Side-chain substitutions in a minibinder against a NimC/NimA family protein

The target is a NimC/NimA family protein from Bacillota, and the sequence used here may represent a single domain. The site under study combines strands, loops and helices, with both nonpolar and charged side chains.

Target sequence: MSKAYEFLKECGAFFVLSINGDYPAGRPFGAVMEVGDDLYLSTNDMNDAHKQMRENEHIQIVAKKAESREWIRITGIATECDNQALKQRMLEECPILQQRFGAVGMEHFIMFKVKVENVEIK

The starting design is a helical minibinder of 89 residues: SNKKDEIKELAAKLIKLIGKFGGDDDDDEAFFYMIRIINNPGSKQGKEDLQDLVKIIDKILDKSSGGSKKDKKELLKLLKELRKLFFKR

Computed backbone of the complex, before any changes:
Amino acid sequence: MSKAYEFLKECGAFFVLSINGDYPAGRPFGAVMEVGDDLYLSTNDMNDAHKQMRENEHIQIVAKKAESREWIRITGIATECDNQALKQRMLEECPILQQRFGAVGMEHFIMFKVKVENVEIK
Amino acid sequence: SNKKDEIKELAAKLIKLIGKFGGDDDDDEAFFYMIRIINNPGSKQGKEDLQDLVKIIDKILDKSSGGSKKDKKELLKLLKELRKLFFKR
Repeated sequence: MSKAYEFLKECGAFFVLSINGDYPAGRPFGAVMEVGDDLYLSTNDMNDAHKQMRENEHIQIVAKKAESREWIRITGIATECDNQALKQRMLEECPILQQRFGAVGMEHFIMFKVKVENVEIK
Repeated sequence: SNKKDEIKELAAKLIKLIGKFGGDDDDDEAFFYMIRIINNPGSKQGKEDLQDLVKIIDKILDKSSGGSKKDKKELLKLLKELRKLFFKR
């Protein structure tokens, strides 16, 4: 597992920054999976993040460890991923997603593959 | 005996119930606080996150057209139980 993945798992929650027209937009995310060199994120299809990342694939992920001065910035390219085997794997690796999407409906579960271009650990 | 496991069980129930009230940025904020609470139960940050979780759930309930009055009462009950675990000696 990469240092970036381990950092995000230790933080538990992190912020995903997307482009919203002329302005950045950020919101918290809580689930992450790593397969090979790629990170996988989940969002709800009703969330503005879904629309924004479809319209502009350039994102950053920012997180700070609890009770530490350490933080991370990850720069990457997000592409919606509809691979059912990988989506099932993400539900198994992040069981809290089953709780969240089981309540609203699994059709609302959207997964993004993030191709990591740069990692900065501060 | 295992306070961390009790917190995780309550958090799972809360996540499931919050989903009945909608899926916007406020739900993501609630999820953020719950994950940090689970990872650091009983910490100073966890106690602050719990207070913020209460505030964001209040906001979700005020604006939501989803969920029943029964579900709303259960959500608030679970929040009270979670607070007791954090401040129990």

All structures and outcomes below are computational predictions, and none has been tested experimentally. Each mutant is made from, and compared with, the best design so far, called the reference. The starting design is the first reference, and it has no reliably predicted position on the target.

Substituting S to P at position 65, in a binder loop, leaves the ranking about level. Proline restricts the backbone, but neither version docks convincingly, and the reference stays.

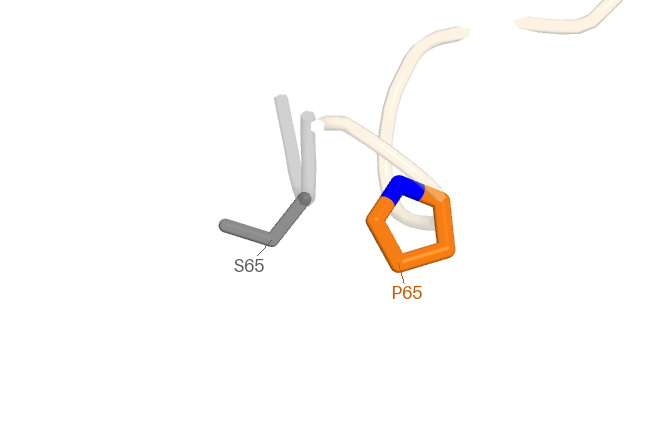
S to P at position 65, with the old binder laid onto the new pose and no target residue close enough to draw; close-ups show old side chains in gray, new ones in orange and target residues in blue. The close-ups each come from a single predicted structure, whose polar contacts are dashed; the text counts only contacts that most of the models share.

A mutant combining A to Q at position 12, S to H at position 43 and Q to R at position 45 ranks lower. Larger polar side chains enter the binder's first helix, a loop and its third helix. Placement remains uncertain, so contacts cannot explain the decline.

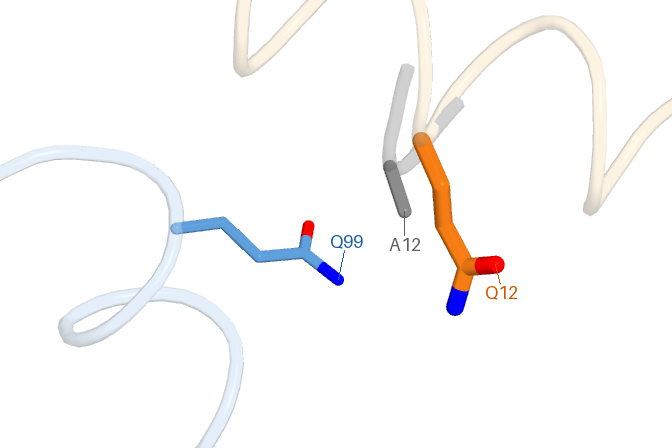
A to Q at position 12, with target Q99.

With D to V at position 25, the design underperforms in silico. The binder's second helix trades a carboxylate for a branched nonpolar group that generally suits helices poorly, although without a dependable complex the cause is unknown.

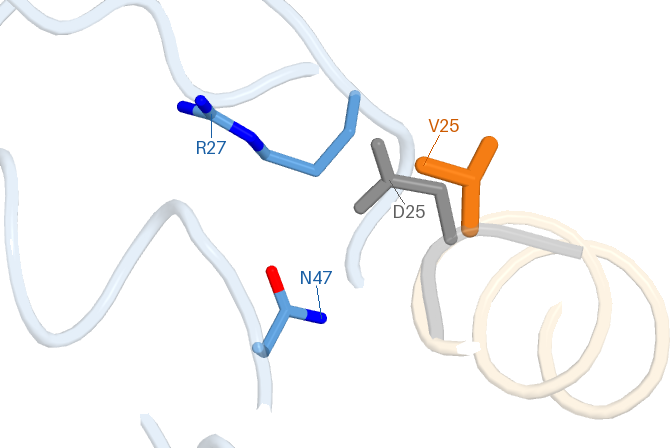
D to V at position 25, with target R27 and N47.

Together, D to L at position 28, F to W at position 31 and F to L at position 32 rank worse. They remove a charge and reshape two aromatic positions in the second helix. Docking is still unresolved, and their effects cannot be separated.

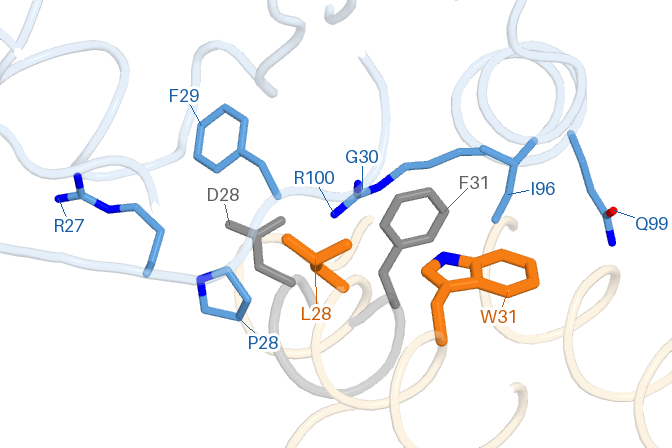
D to L at position 28 and F to W at position 31, with target P28, G30, I96 and R100 among the residues drawn.

On its own, F to L at position 32 also ranks lower. Leucine is nonpolar but lacks the broad face of a ring, which suggests that hydrophobicity alone is insufficient here, though there are no trustworthy contacts to compare.

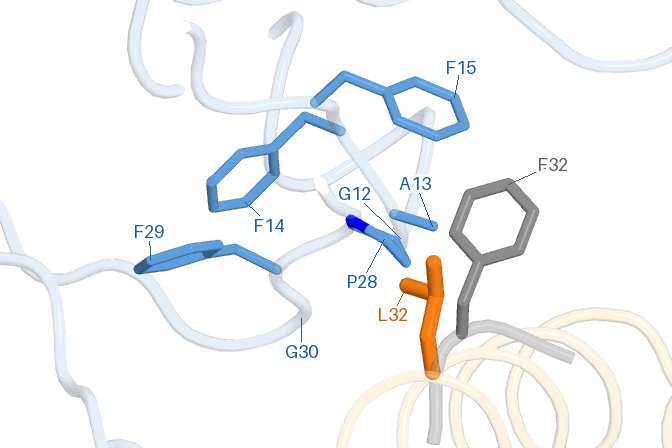
F to L at position 32, with target A13, F14, F15 and P28 among the residues drawn.

The substitution I to M at position 35 gives a better predicted binder and becomes the reference. The design now adopts a well-defined pose, with binder M35, in the second helix, resting against target G30. Glycine leaves the backbone exposed, and flexible, unbranched methionine plausibly fits over it more easily than isoleucine.

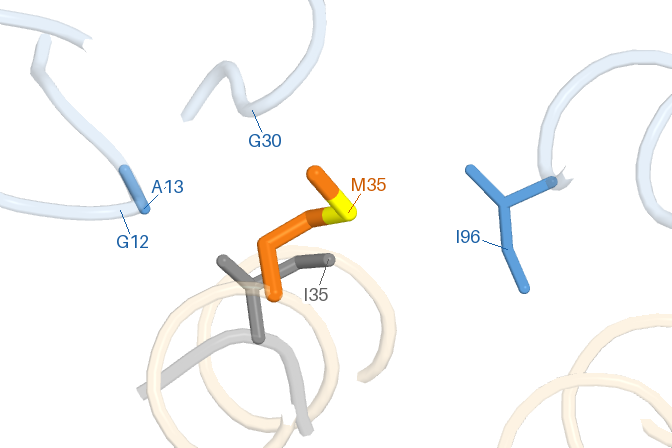
I to M at position 35, with target G12, A13, G30 and I96.

Changing E to A at position 29 lowers the rank. Binder E29, also in the second helix, only grazes target P28, yet the mutant no longer docks reliably. So light a contact does not account for the loss.

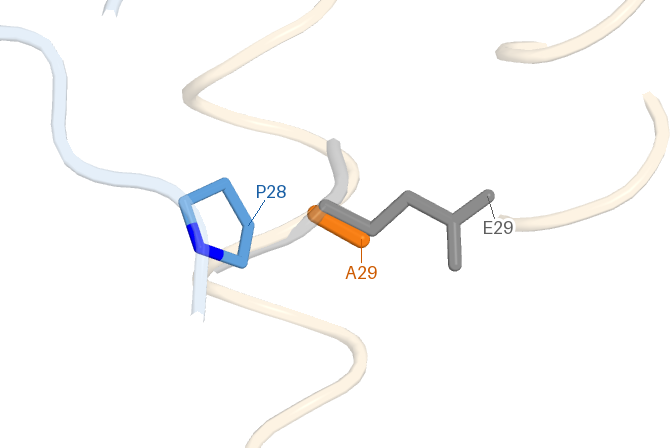
E to A at position 29, with target P28.

The mutant with D to Q at position 28 ranks far worse. In the reference, binder D28 forms a hydrogen bond to target N47 and a salt bridge with target R100; with glutamine, the pose becomes uncertain. Glutamine can still form hydrogen bonds but is longer and neutral, so the charge, the short reach or both probably matter.

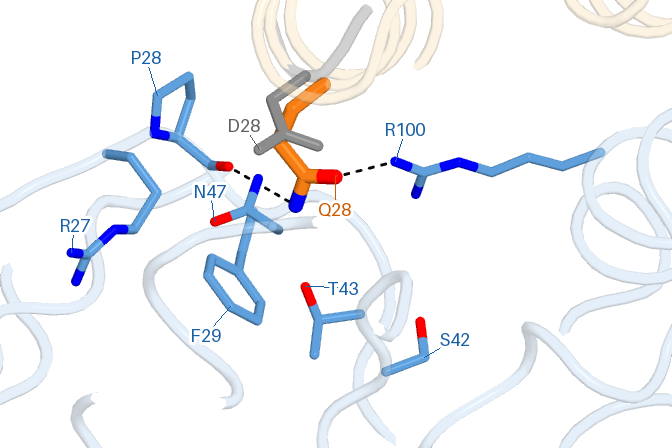
D to Q at position 28, with target N47, R100 and nearby residues.

Combining A to S at position 11, D to K at position 28 and E to V at position 29 yields a much poorer predicted binder. Binder A11 and E29 had only brushed target I96 and P28, respectively, and no dependable pose survives. A positive lysine replacing the partner of target R100 is a likely cause, though it is not isolated here.

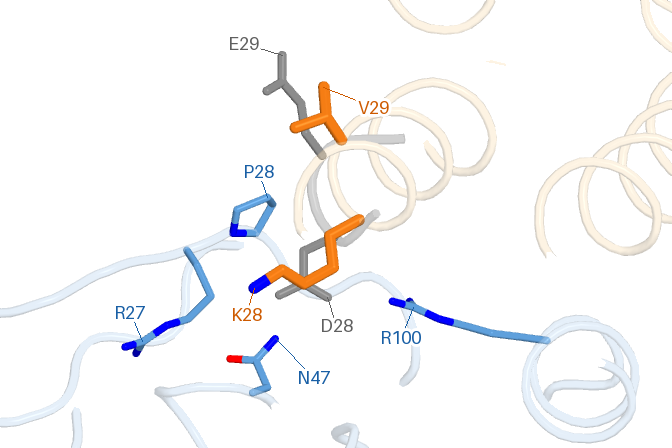
D to K at position 28 and E to V at position 29, with target R27, P28, N47 and R100.

With K to Y at position 16, the mutant outperforms the reference in silico and replaces it. The lysine, in the first helix, made only glancing contact with target Q99 and A103, whereas tyrosine lies against Q99, G102 and A103. A flat ring appears well suited to covering these small helical residues. Binder A12 also gains contact with target Q99, and binder M35 with target I96.

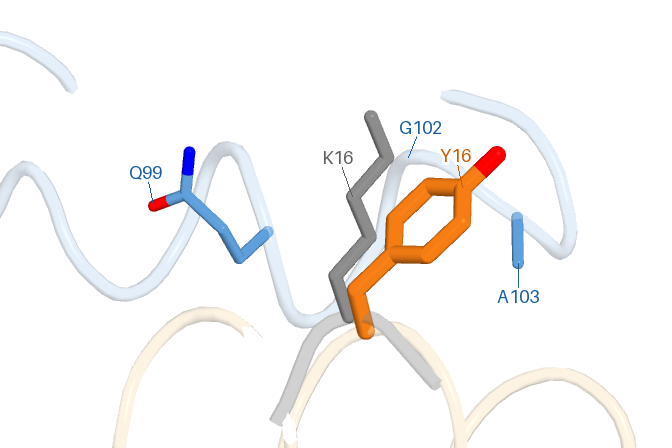
K to Y at position 16, with target Q99, G102 and A103.

Exchanging I to M at position 15 makes little difference to the rank, and the reference is kept. Binder I15 sits against target I96, Q99 and R100. Methionine retains I96 and R100 but loses Q99, while binder M35 loses target I96. This first-helix position seems to tolerate either nonpolar shape.

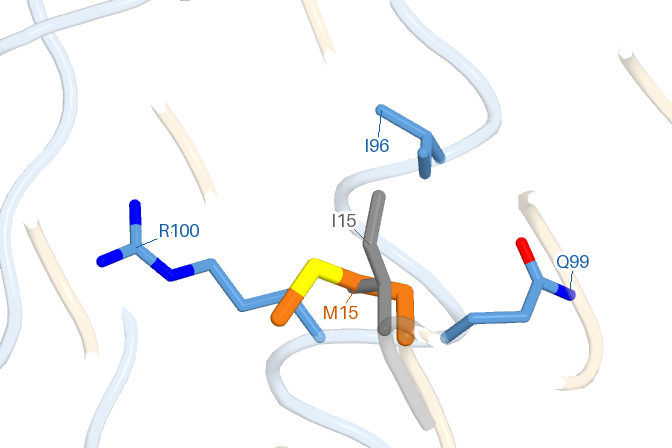
I to M at position 15, with target I96, Q99 and R100.

The pair F to L at position 31 and R to V at position 36 ranks far lower. In the reference, binder F31 nestles against target G30, I96 and R100, and binder R36 leans on target A13. The mutant has no reliable placement. Both replacements are smaller and may leave gaps along the second helix, but either could be responsible.

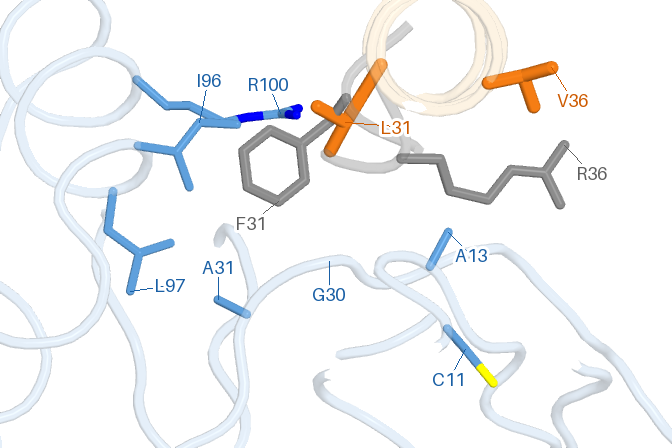
F to L at position 31 and R to V at position 36, with target A13, G30, I96 and R100 among the residues drawn.

A mutant carrying G to I at position 19, F to Q at position 31 and F to Y at position 32 underperforms by a wide margin in silico, and its pose is undetermined. Binder G19 had lightly touched target A103 and V104, while binder F32 had lain against target A13, F14, F15 and P28. Isoleucine may crowd the target helix, glutamine gives up the ring at position 31, and tyrosine brings a hydroxyl to a nonpolar patch. Any of these could contribute.

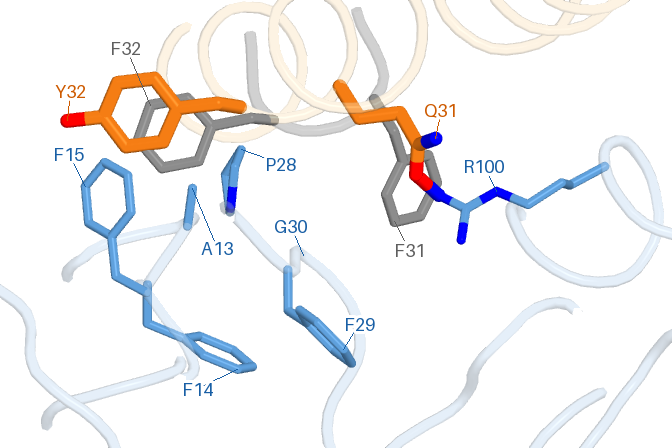
F to Y at position 32 and F to Q at position 31, with target F14, F15, P28, G30 and R100 among the residues drawn.

Substituting Y to T at position 16 gives a poorer predicted binder. Threonine loses target G102 and only skims Q99 and A103, much as lysine did. Both comparisons suggest that this surface rewards the breadth of a ring.

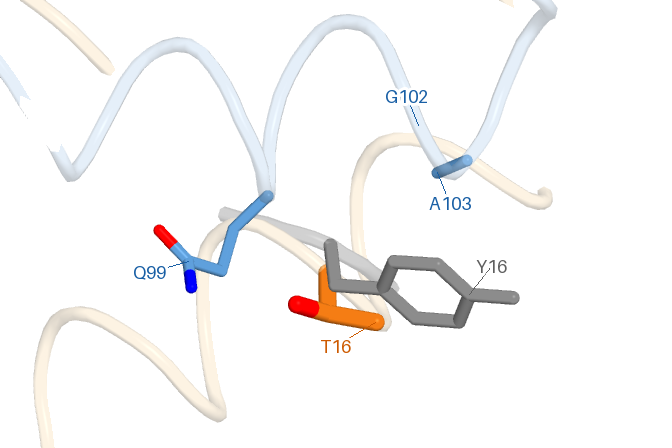
Y to T at position 16, with target Q99, G102 and A103.

The combination of K to Q at position 8, A to E at position 12 and N to A at position 39 ranks higher, and all three are carried forward. Binder Q8 brushes target I96, where lysine had no persistent contact, and binder E12 reaches target I96 as well as Q99. At position 39, a hydrogen bond to the backbone of target E10 and close contact with G12 give way to light contact with target K9, E10, C11 and G12. Binder Q45 gains a backbone hydrogen bond to target E67. The new contacts may outweigh those lost, but no single substitution can be credited.

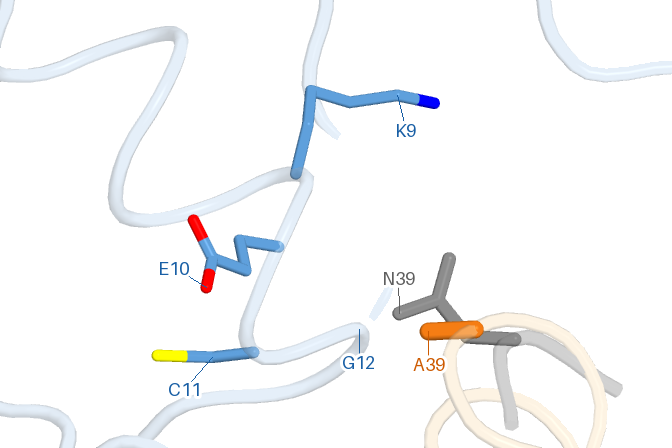
N to A at position 39, with target K9, E10, C11 and G12.

Introducing E to K at position 48 with F to V at position 86 produces a design that ranks better and becomes the reference. These positions, in the third and fourth helices, have no sustained target contact before or after, although binder K44 now rests against target E67. The benefit is presumably indirect, and the contacts do not reveal its source.

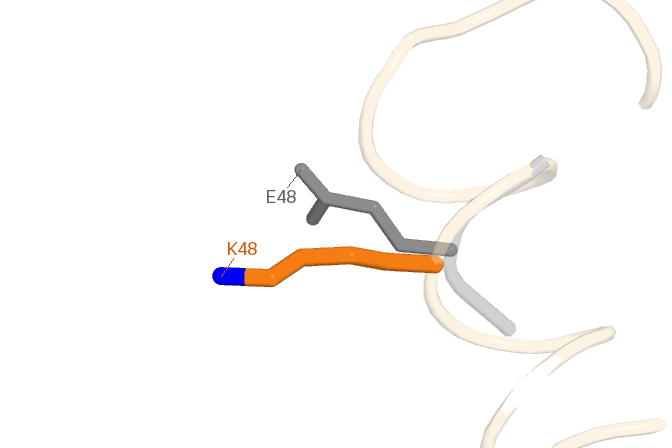
E to K at position 48, with no target residue close enough to draw.

This mutant is the best design overall, ranking far higher than the start and having a confidently predicted interface. Relative to the start, it carries Q8, E12, Y16, M35, A39, K48 and V86.

Final sequence: SNKKDEIQELAEKLIYLIGKFGGDDDDDEAFFYMMRIIANPGSKQGKKDLQDLVKIIDKILDKSSGGSKKDKKELLKLLKELRKLVFKR

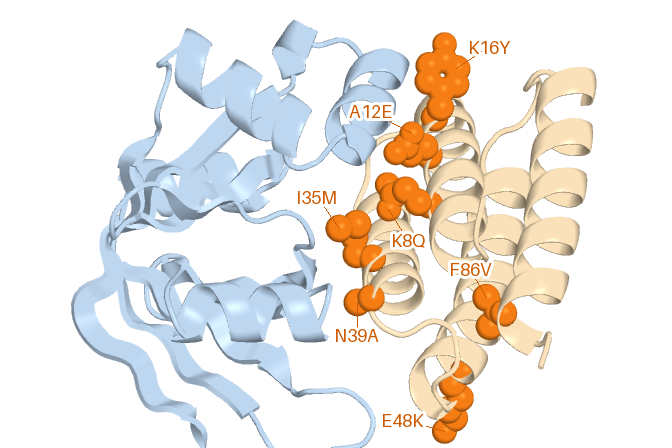
The final complex, with the target in pale blue, the binder in pale orange and side chains that differ from the start as orange spheres.

For this target, the predictions favor a binder whose second helix pairs a charged anchor with nonpolar packing. Aspartate at binder position 28 engages target N47 and R100. Phenylalanine at 31 covers target G30, I96 and R100, and phenylalanine at 32 covers target A13, F14, F15 and P28. Flexible methionine at 35 fits against target G30 and I96, with binder R36 on target A13. On the first helix, the preference is for tyrosine at 16 over target Q99, G102 and A103, and isoleucine or methionine at 15 against target I96 and R100, with binder E12 alongside. Binder N40, S43, K44 and Q45 complete the interface at target E10, A66 and E67, partly through backbone hydrogen bonds.

The predictions disfavor a neutral or positive residue at binder position 28, leucine at 32, lysine or threonine at 16, isoleucine at 35, valine at 25 and alanine at 29. Replacing binder F31, G19 or R36 also warrants caution, although that evidence comes only from combined substitutions.